Target, a bacterial cupin type-2 domain-containing protein: MQSKNIFSDIPASLKEEFFETLLSSKNIKIERIISYGHVTKEGEWYDQSQNEWVILLSGEAVLLFVDGEEVHLRGGDYINIPAHKKHRVSWTTPKQESVWLAIHY

Starting binder, a 124-residue nanobody numbered sequentially along its chain: QVQLVESGGGLVQAGGSLTLSCVASGRTYELNAVGWFRQAPGKEREFVAAINWNRGITNYADSVKGRFTISRDDAKNTVYLQMNSLKPEETAVYYCAAAINILSPGLPEYYDYWGQGTQVTVSS

The site spans target strands that carry F18 to T21, S24, S25, K29, E31, E52 and H104, together with loops around E16, K26 and E44 to S49. The binder's CDR1 lies near target T21 and K29, CDR2 reaches toward target E31 and Y46, and CDR3 runs alongside target F18 to T21. All the structures are computational models, and the binding outcomes are predictions drawn from them rather than measurements.

Each step mutates the running best. Mutated residues always belong to the binder, and the partners they touch belong to the target.

Step 1 applies Y29D, R55I and P105F to the starting design. Y29 in CDR1 rests on target S24, S25 and K26, and P105 in CDR3 on E16. R55 in CDR2 lies against F19, Y46 and Q48, forms salt bridges with E31 and E52, and hydrogen-bonds to H104. The variant is predicted to bind more weakly, and the model cannot place it reliably. Isoleucine cannot pair with the two glutamates, a plausible cause, although the other mutations may contribute.

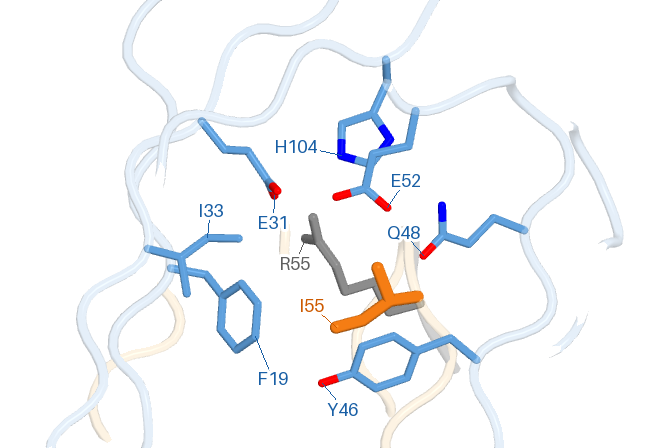
R55I overlaid on the earlier pose near target E31 and E52, with the old side chain gray, the new one orange and target residues blue. Each close-up shows one of several predicted models, with close polar atoms joined by dashes; a bond that most other predictions lack is treated as absent in the text.

Step 2 tries E30S, L31Y and R55V. In CDR1, E30 grazes target T21, S24 and K29, while L31 hydrogen-bonds through its backbone to K29; R55 bridges the glutamates. The combination is predicted to be deleterious, with no dependable pose. Y29 is intact this time, so suspicion grows that the acidic patch needs its positive partner.

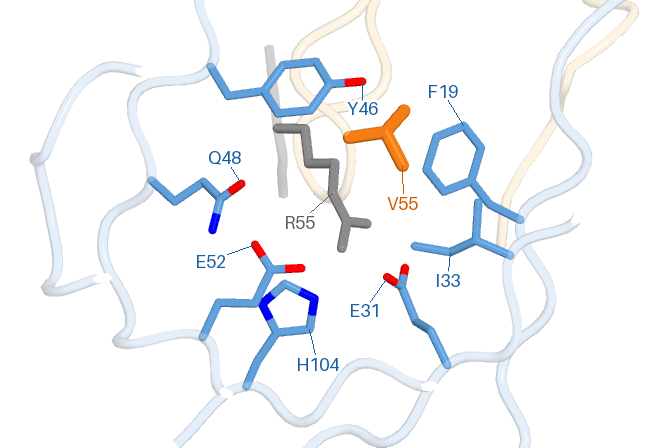
R55V overlaid on the earlier pose, with target F19, E31, Y46 and E52.

Step 3 introduces N54D, I57M and I102L. In CDR2, N54 hydrogen-bonds to target K29 and I57 leans on Y46. In CDR3, I102 packs against F19 and pairs with it backbone to backbone. This is a better predicted binder and becomes the running best. D54 forms a salt bridge with K29, though it sits near the like charge of E31, and the longer, flexible M57 reaches both F19 and Y46. L102 merely brushes F18, and binder N32 loses its hydrogen bonds to T21 and K29. The CDR2 gains may outweigh these losses, but no single mutation can be credited.

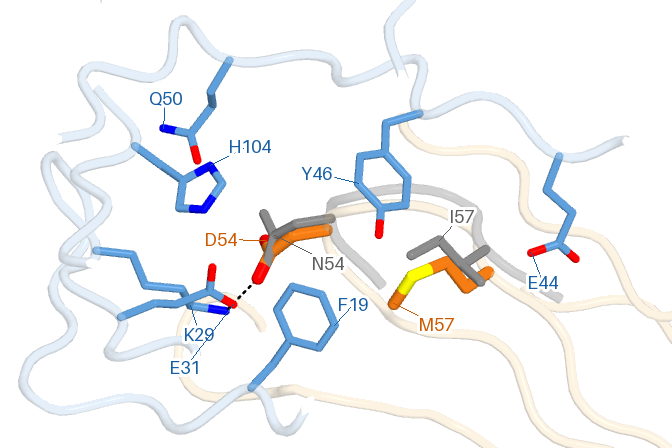
N54D and I57M with target F19, K29, E31 and Y46.

Step 4 combines Y29D, M57L and N101P. Y29 covers target S24 to K26 and now also makes a backbone hydrogen bond to K29. M57 touches F19 and Y46, and N101 in CDR3 lies on E20 and hydrogen-bonds to the T21 backbone. Predicted binding is much weaker, and no pose can be trusted. Aspartate lacks tyrosine's broad face, while proline cannot donate a hydrogen bond and may distort CDR3.

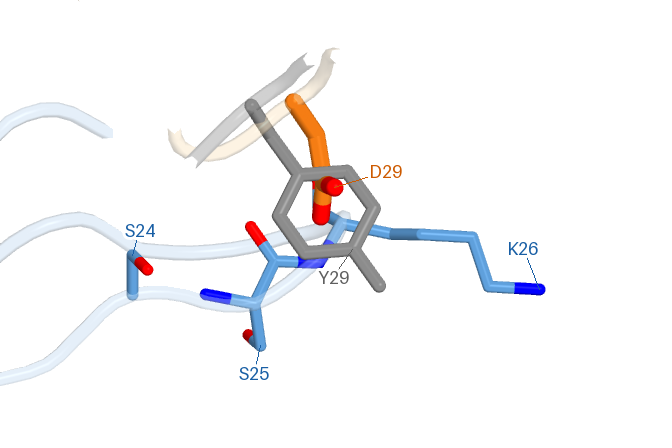
Y29D overlaid on the earlier pose, beside target S24, S25 and K26.

Step 5 makes Y29S, R55K and N59Q. Y29 lies over target S24 to K26, R55 now adds a hydrogen bond with Q48 to its network, and N59 in CDR2 scarcely reaches E16. The result is a far poorer predicted binder with an uncertain placement. Lysine keeps the charge but lacks the flat guanidinium group that engages several partners at once. The loss of the ring at position 29 is an equally possible cause.

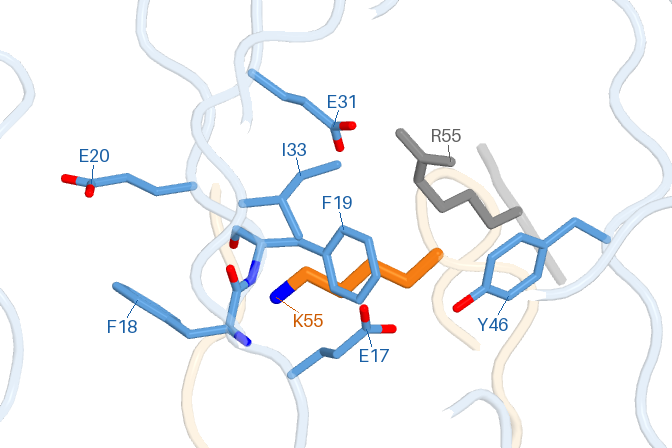
R55K overlaid on the earlier pose, with target F19, E31 and Y46.

Step 6 tests Y29W, M57R and L103I. Y29 contacts target S24 to K26, M57 contacts F19 and Y46, and L103 in CDR3 sits on F18. Together the mutations are predicted to be deleterious. W29 preserves the tyrosine's contacts, and I103 still meets F18. R57 keeps F19 but leaves Y46, forming salt bridges with E16 and E17 and a hydrogen bond to the E17 backbone. Its neighbor T58 loses a backbone hydrogen bond to target E44. The exposed salt bridges may not repay the loosened hold on the E44 to Y46 loop.

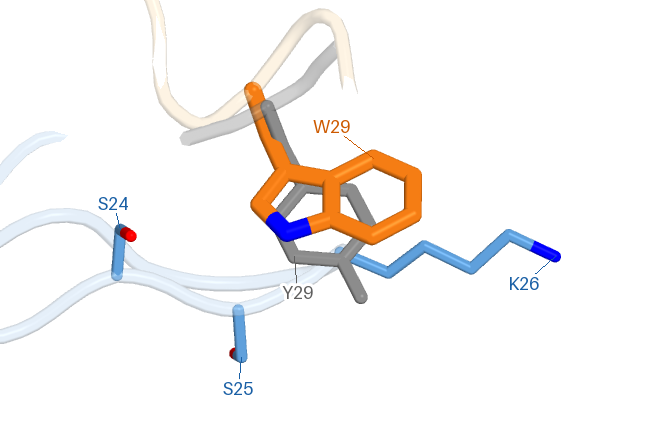
Y29W against target S24, S25 and K26.

Step 7 brings Y29F, M57I and N101V, altering the residues that meet target S24 to K26, F19 and Y46, and E20 and T21, respectively. The variant is predicted to bind much more weakly and finds no convincing pose. Phenylalanine keeps a ring, and isoleucine occupied position 57 at the start. Valine, which has no polar side-chain group to offer the T21 backbone, is therefore a reasonable suspect, though the tyrosine hydroxyl may also matter.

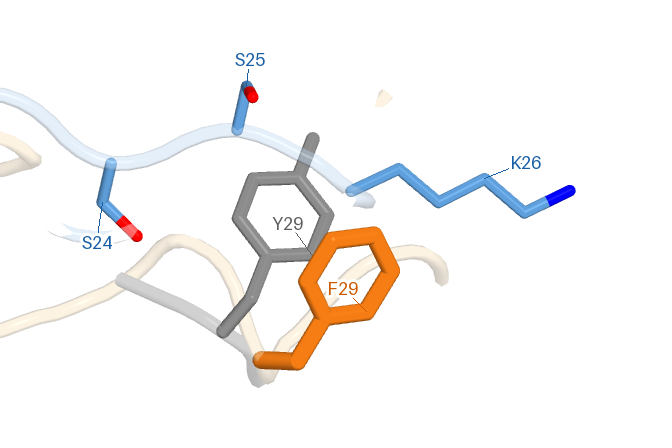
Y29F beside target S24, S25 and K26.

Step 8 joins M57R, L103Y and L107K. M57 packs against target F19 and Y46, L103 against F18, and L107 in CDR3 has no persistent partner. The predicted effect is strongly deleterious, and the binding mode is unresolved. Arginine at 57 has now appeared in two poorer variants, but the contacts cannot apportion the blame.

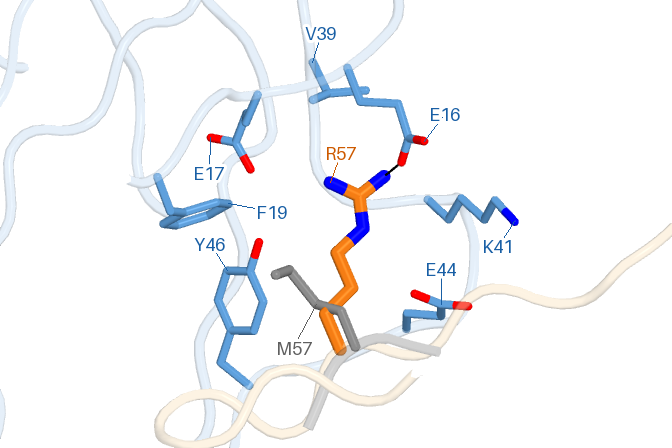
M57R among target E16, E17, F19 and Y46.

Step 9 uses Y29I, L31R and N101S. Y29 rests on target S24 to K26, L31 bonds through its backbone to K29, and N101 engages E20 and T21. Predicted binding falls sharply, leaving no reliable pose. Arginine brings positive charge near target K29, serine may be too short to replace asparagine, and the ring at 29 is gone.

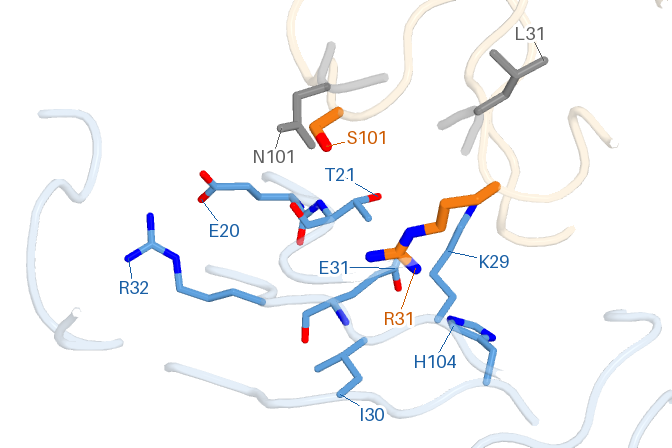
L31R and N101S overlaid on the earlier pose, with target E20, T21 and K29.

Step 10 carries Y29N, N32G and W53R. Y29 packs on the target's S24 to K26 turn, N32 in CDR1 only skims F19, T21, K29 and E31, and W53 in CDR2 skims K29. This variant is a much poorer predicted binder, without a settled position. Besides the loss of the tyrosine, glycine may loosen CDR1 and arginine may repel target K29.

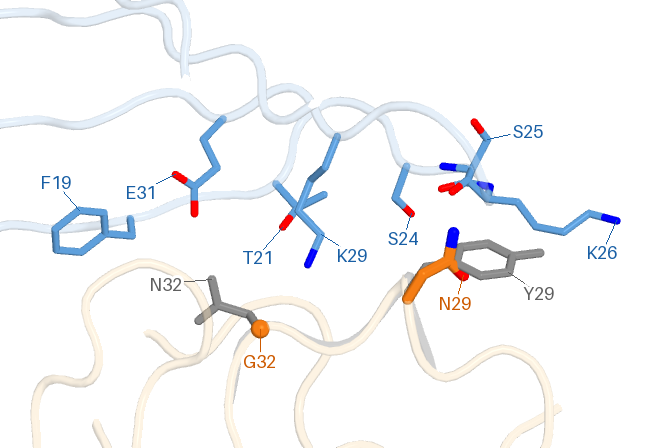
Y29N and N32G overlaid on the earlier pose, with target T21, S24 to K26 and K29.

Step 11 applies Y29D, D54R and P105F. Y29 covers target S24 to K26, D54 pairs with K29, and P105 has no steady contact in the running best. The set is predicted to be strongly deleterious, and its pose is indeterminate. Reversing the charge at 54 could suit target E31, but it probably turns attraction to K29 into repulsion.

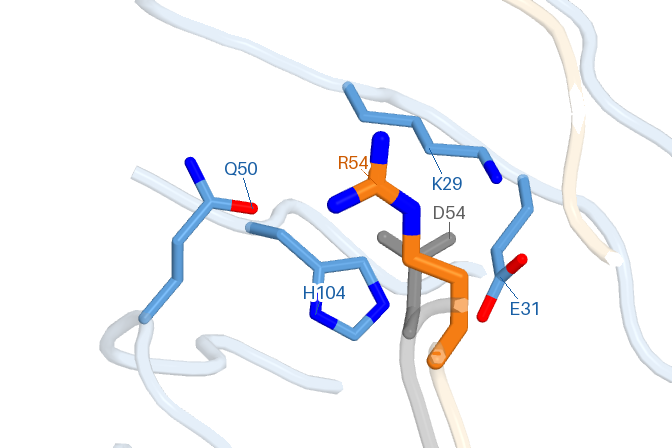
D54R near target K29, E31 and H104.

Step 12 tries Y29S, R55S and L102F. Y29 lies on target S24 to K26, R55 bridges E31 and E52, and L102 lightly touches F18. Much weaker binding is predicted, with no credible pose. Two large contact residues shrink to serine, and a ring at 102 apparently cannot compensate.

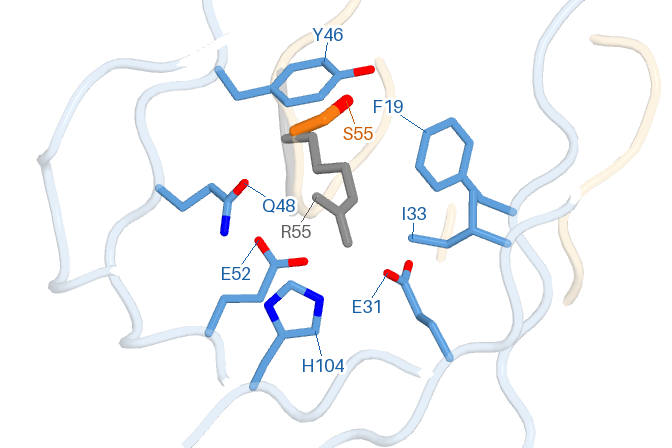
R55S overlaid on the earlier pose, with target E31, Y46 and E52.

Step 13 introduces Y29A, R55L and T58E. Y29 and R55 hold the target's turn and glutamate pair, while T58 in CDR2 hydrogen-bonds to E44 through both backbone and side chain. The design is a far poorer predicted binder that the model cannot dock with confidence. Removing a positive charge and placing glutamate beside target E44 both seem ill suited to this acidic surface.

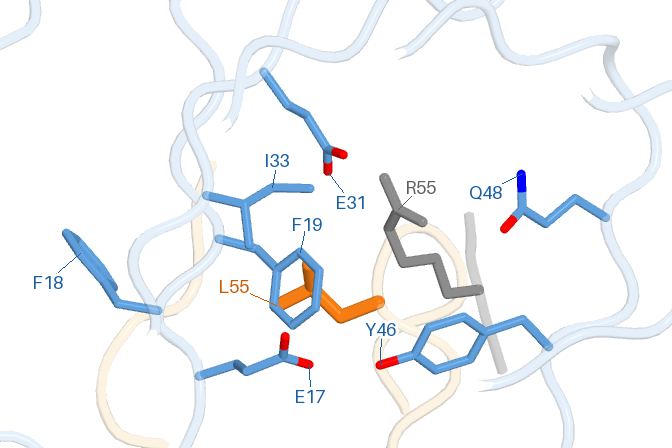
R55L overlaid on the earlier pose, with target F19, E31 and Y46.

Step 14 combines Y29H, N32L and L103V. Y29 meets target S24 to K26, N32 sits loosely near T21 and K29, and L103 touches F18. The mutations are predicted to be highly deleterious, and no clear pose emerges. Histidine and valine offer less packing surface, and leucine cannot hydrogen-bond to the polar side chains around position 32.

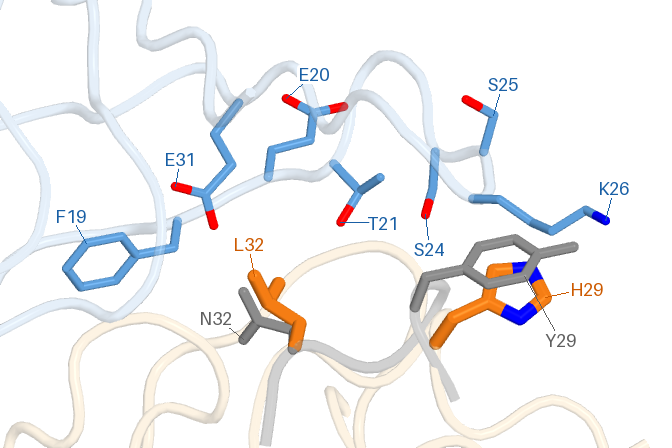
Y29H and N32L with target T21, S24 to K26 and E31.

Step 15 makes Y29H, N32D and I100W. Y29 contacts target S24 to K26, N32 lies near K29 and E31, and I100 in CDR3 just reaches T21. This variant is also predicted to bind much more weakly, with its placement in doubt. Aspartate may repel target E31 and tryptophan may crowd T21, although the recurring Y29H could be responsible.

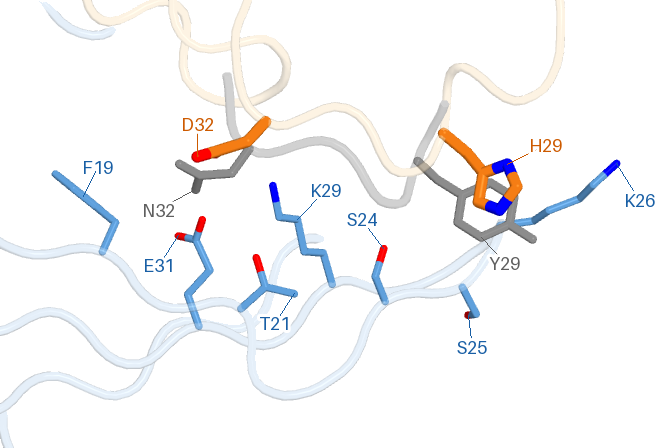
Y29H and N32D with target S24 to K26, K29 and E31.

Step 16 tests N32S, L102I and L103Y. N32 has only glancing contacts around target T21 and K29, L102 brushes F18, and L103 packs against F18. The variant is predicted to bind much more tightly and becomes the running best. S32 hydrogen-bonds to T21 and K29, and the restored I102 again packs on F19 and pairs with its backbone. Y103 spreads across P11, L14 and F18 and hydrogen-bonds to the S13 backbone. Binder I100 gains a backbone bond to T21 and P105 touches E16 again, while Y29, R55 and T58 each lose a hydrogen bond.

A small serine and a β-branched isoleucine, which favors extended backbones, may together seat CDR3 against the target strand. L103Y also appeared in step 8, so its value cannot be judged apart from its companions.

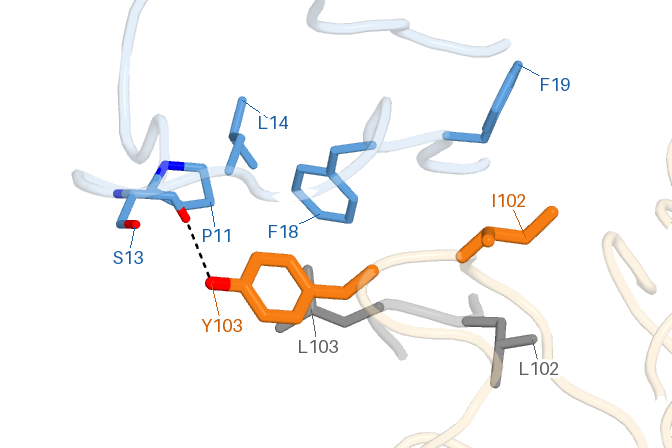
L103Y and L102I with target P11, S13, L14, F18 and F19.

Step 17 brings S32A, N52K and Y103F. S32 bonds to target T21 and K29, binder N52 in CDR2 grazes F19, and Y103 engages P11, S13, L14 and F18. A large loss of binding is predicted. A32 makes neither hydrogen bond, and F103 keeps P11 and F18 but loses L14 and S13. K52 packs against F19. Binder R55 regains its bond to Q48, but T58 loses its bond to E44 and P105 leaves E16. The two deleted hydroxyls are a likely cause, though the added lysine could share responsibility.

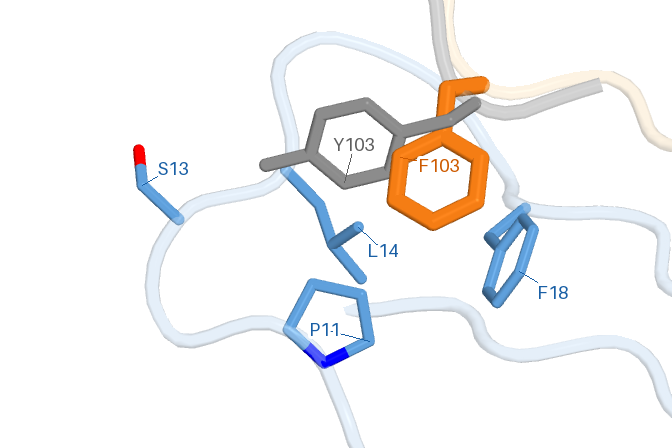
Y103F with target P11, S13, L14 and F18.

Step 18 uses L31F, S32E and I100L. L31 and I100 make backbone hydrogen bonds to target K29 and T21, respectively, and S32 bonds to both. The outcome is a much poorer predicted binder. F31 keeps its backbone bond, and Y29 regains one to K29. E32 bonds to T21 and packs on F19, E20 and E31, placing one carboxylate beside another. L100 loses the T21 bond, and P105 loses contact with E16. Repulsion and crowding at 32 may displace CDR3.

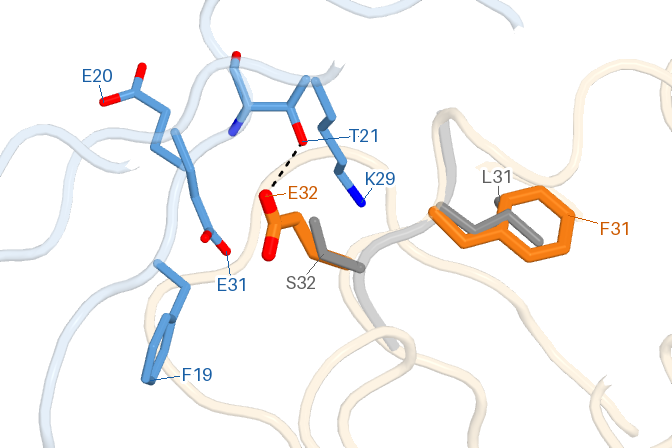
S32E and L31F with target F19, T21, K29 and E31.

Step 19 applies W53L, D54N and T58N. W53 has no lasting target contact, D54 pairs with target K29 close to E31, and T58 hydrogen-bonds to K41 and E44. The combination is predicted to be strongly beneficial and becomes the running best. L53 also has no steady partner, and N58 only grazes E44. N54 hydrogen-bonds to both K29 and E31 and packs against K29 and H104. Binder R55 gains contacts with Q48 and H104, M57 shifts from F19 to E44, and Y103 gives up P11 and S13.

A neutral amide can serve a lysine and a glutamate together, which may outweigh the lost salt bridge. This cautions against crediting N54D for step 3. Any contribution from W53L or T58N is not explained by their contacts.

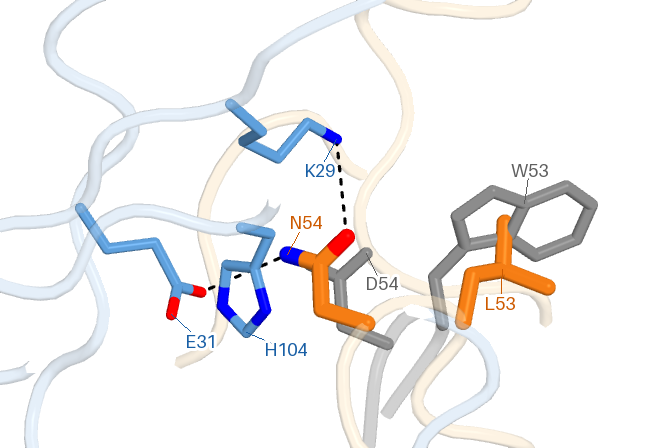
D54N and W53L with target K29, E31 and H104.

The step 19 design is the best overall. It carries N32S, W53L, I57M, T58N and L103Y, has a confidently modeled interface, and is predicted to bind much more tightly than the start.

Final sequence: QVQLVESGGGLVQAGGSLTLSCVASGRTYELSAVGWFRQAPGKEREFVAAINLNRGMNNYADSVKGRFTISRDDAKNTVYLQMNSLKPEETAVYYCAAAINIYSPGLPEYYDYWGQGTQVTVSS

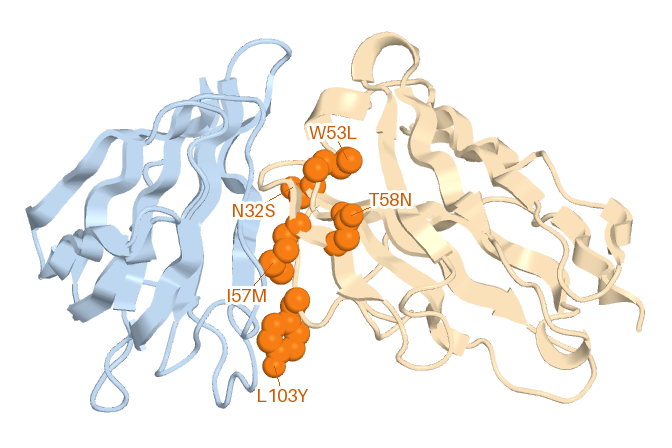
The whole final complex, with the target pale blue, the binder pale orange and side chains that differ from the start as orange spheres.

Because the mutations came in groups, the preference at each position is an inference. In CDR1, the predictions favor tyrosine at 29, lying across target S24 to K26; among its replacements, only tryptophan appears in a variant with a dependable pose. They favor a small hydroxyl-bearing residue at 32, bonded to target T21.

In CDR2, they favor arginine at 55 for target E31 and E52, since every variant lacking it loses a reliable pose. Beside it, a neutral amide at 54 suits the mixed charges of target K29 and E31, and methionine at 57 suits Y46.

In CDR3, they favor I100, N101 and I102, which hydrogen-bond along target F19 to T21. Tyrosine at 103 completes the contact, in the final model covering target L14, E16 and F18 and bonding to the K15 backbone.

The predictions argue against acidic residues close to target E31 or E44, added positive charge near target K29, arginine at binder position 57, and removal of the hydroxyls at 32 and 103.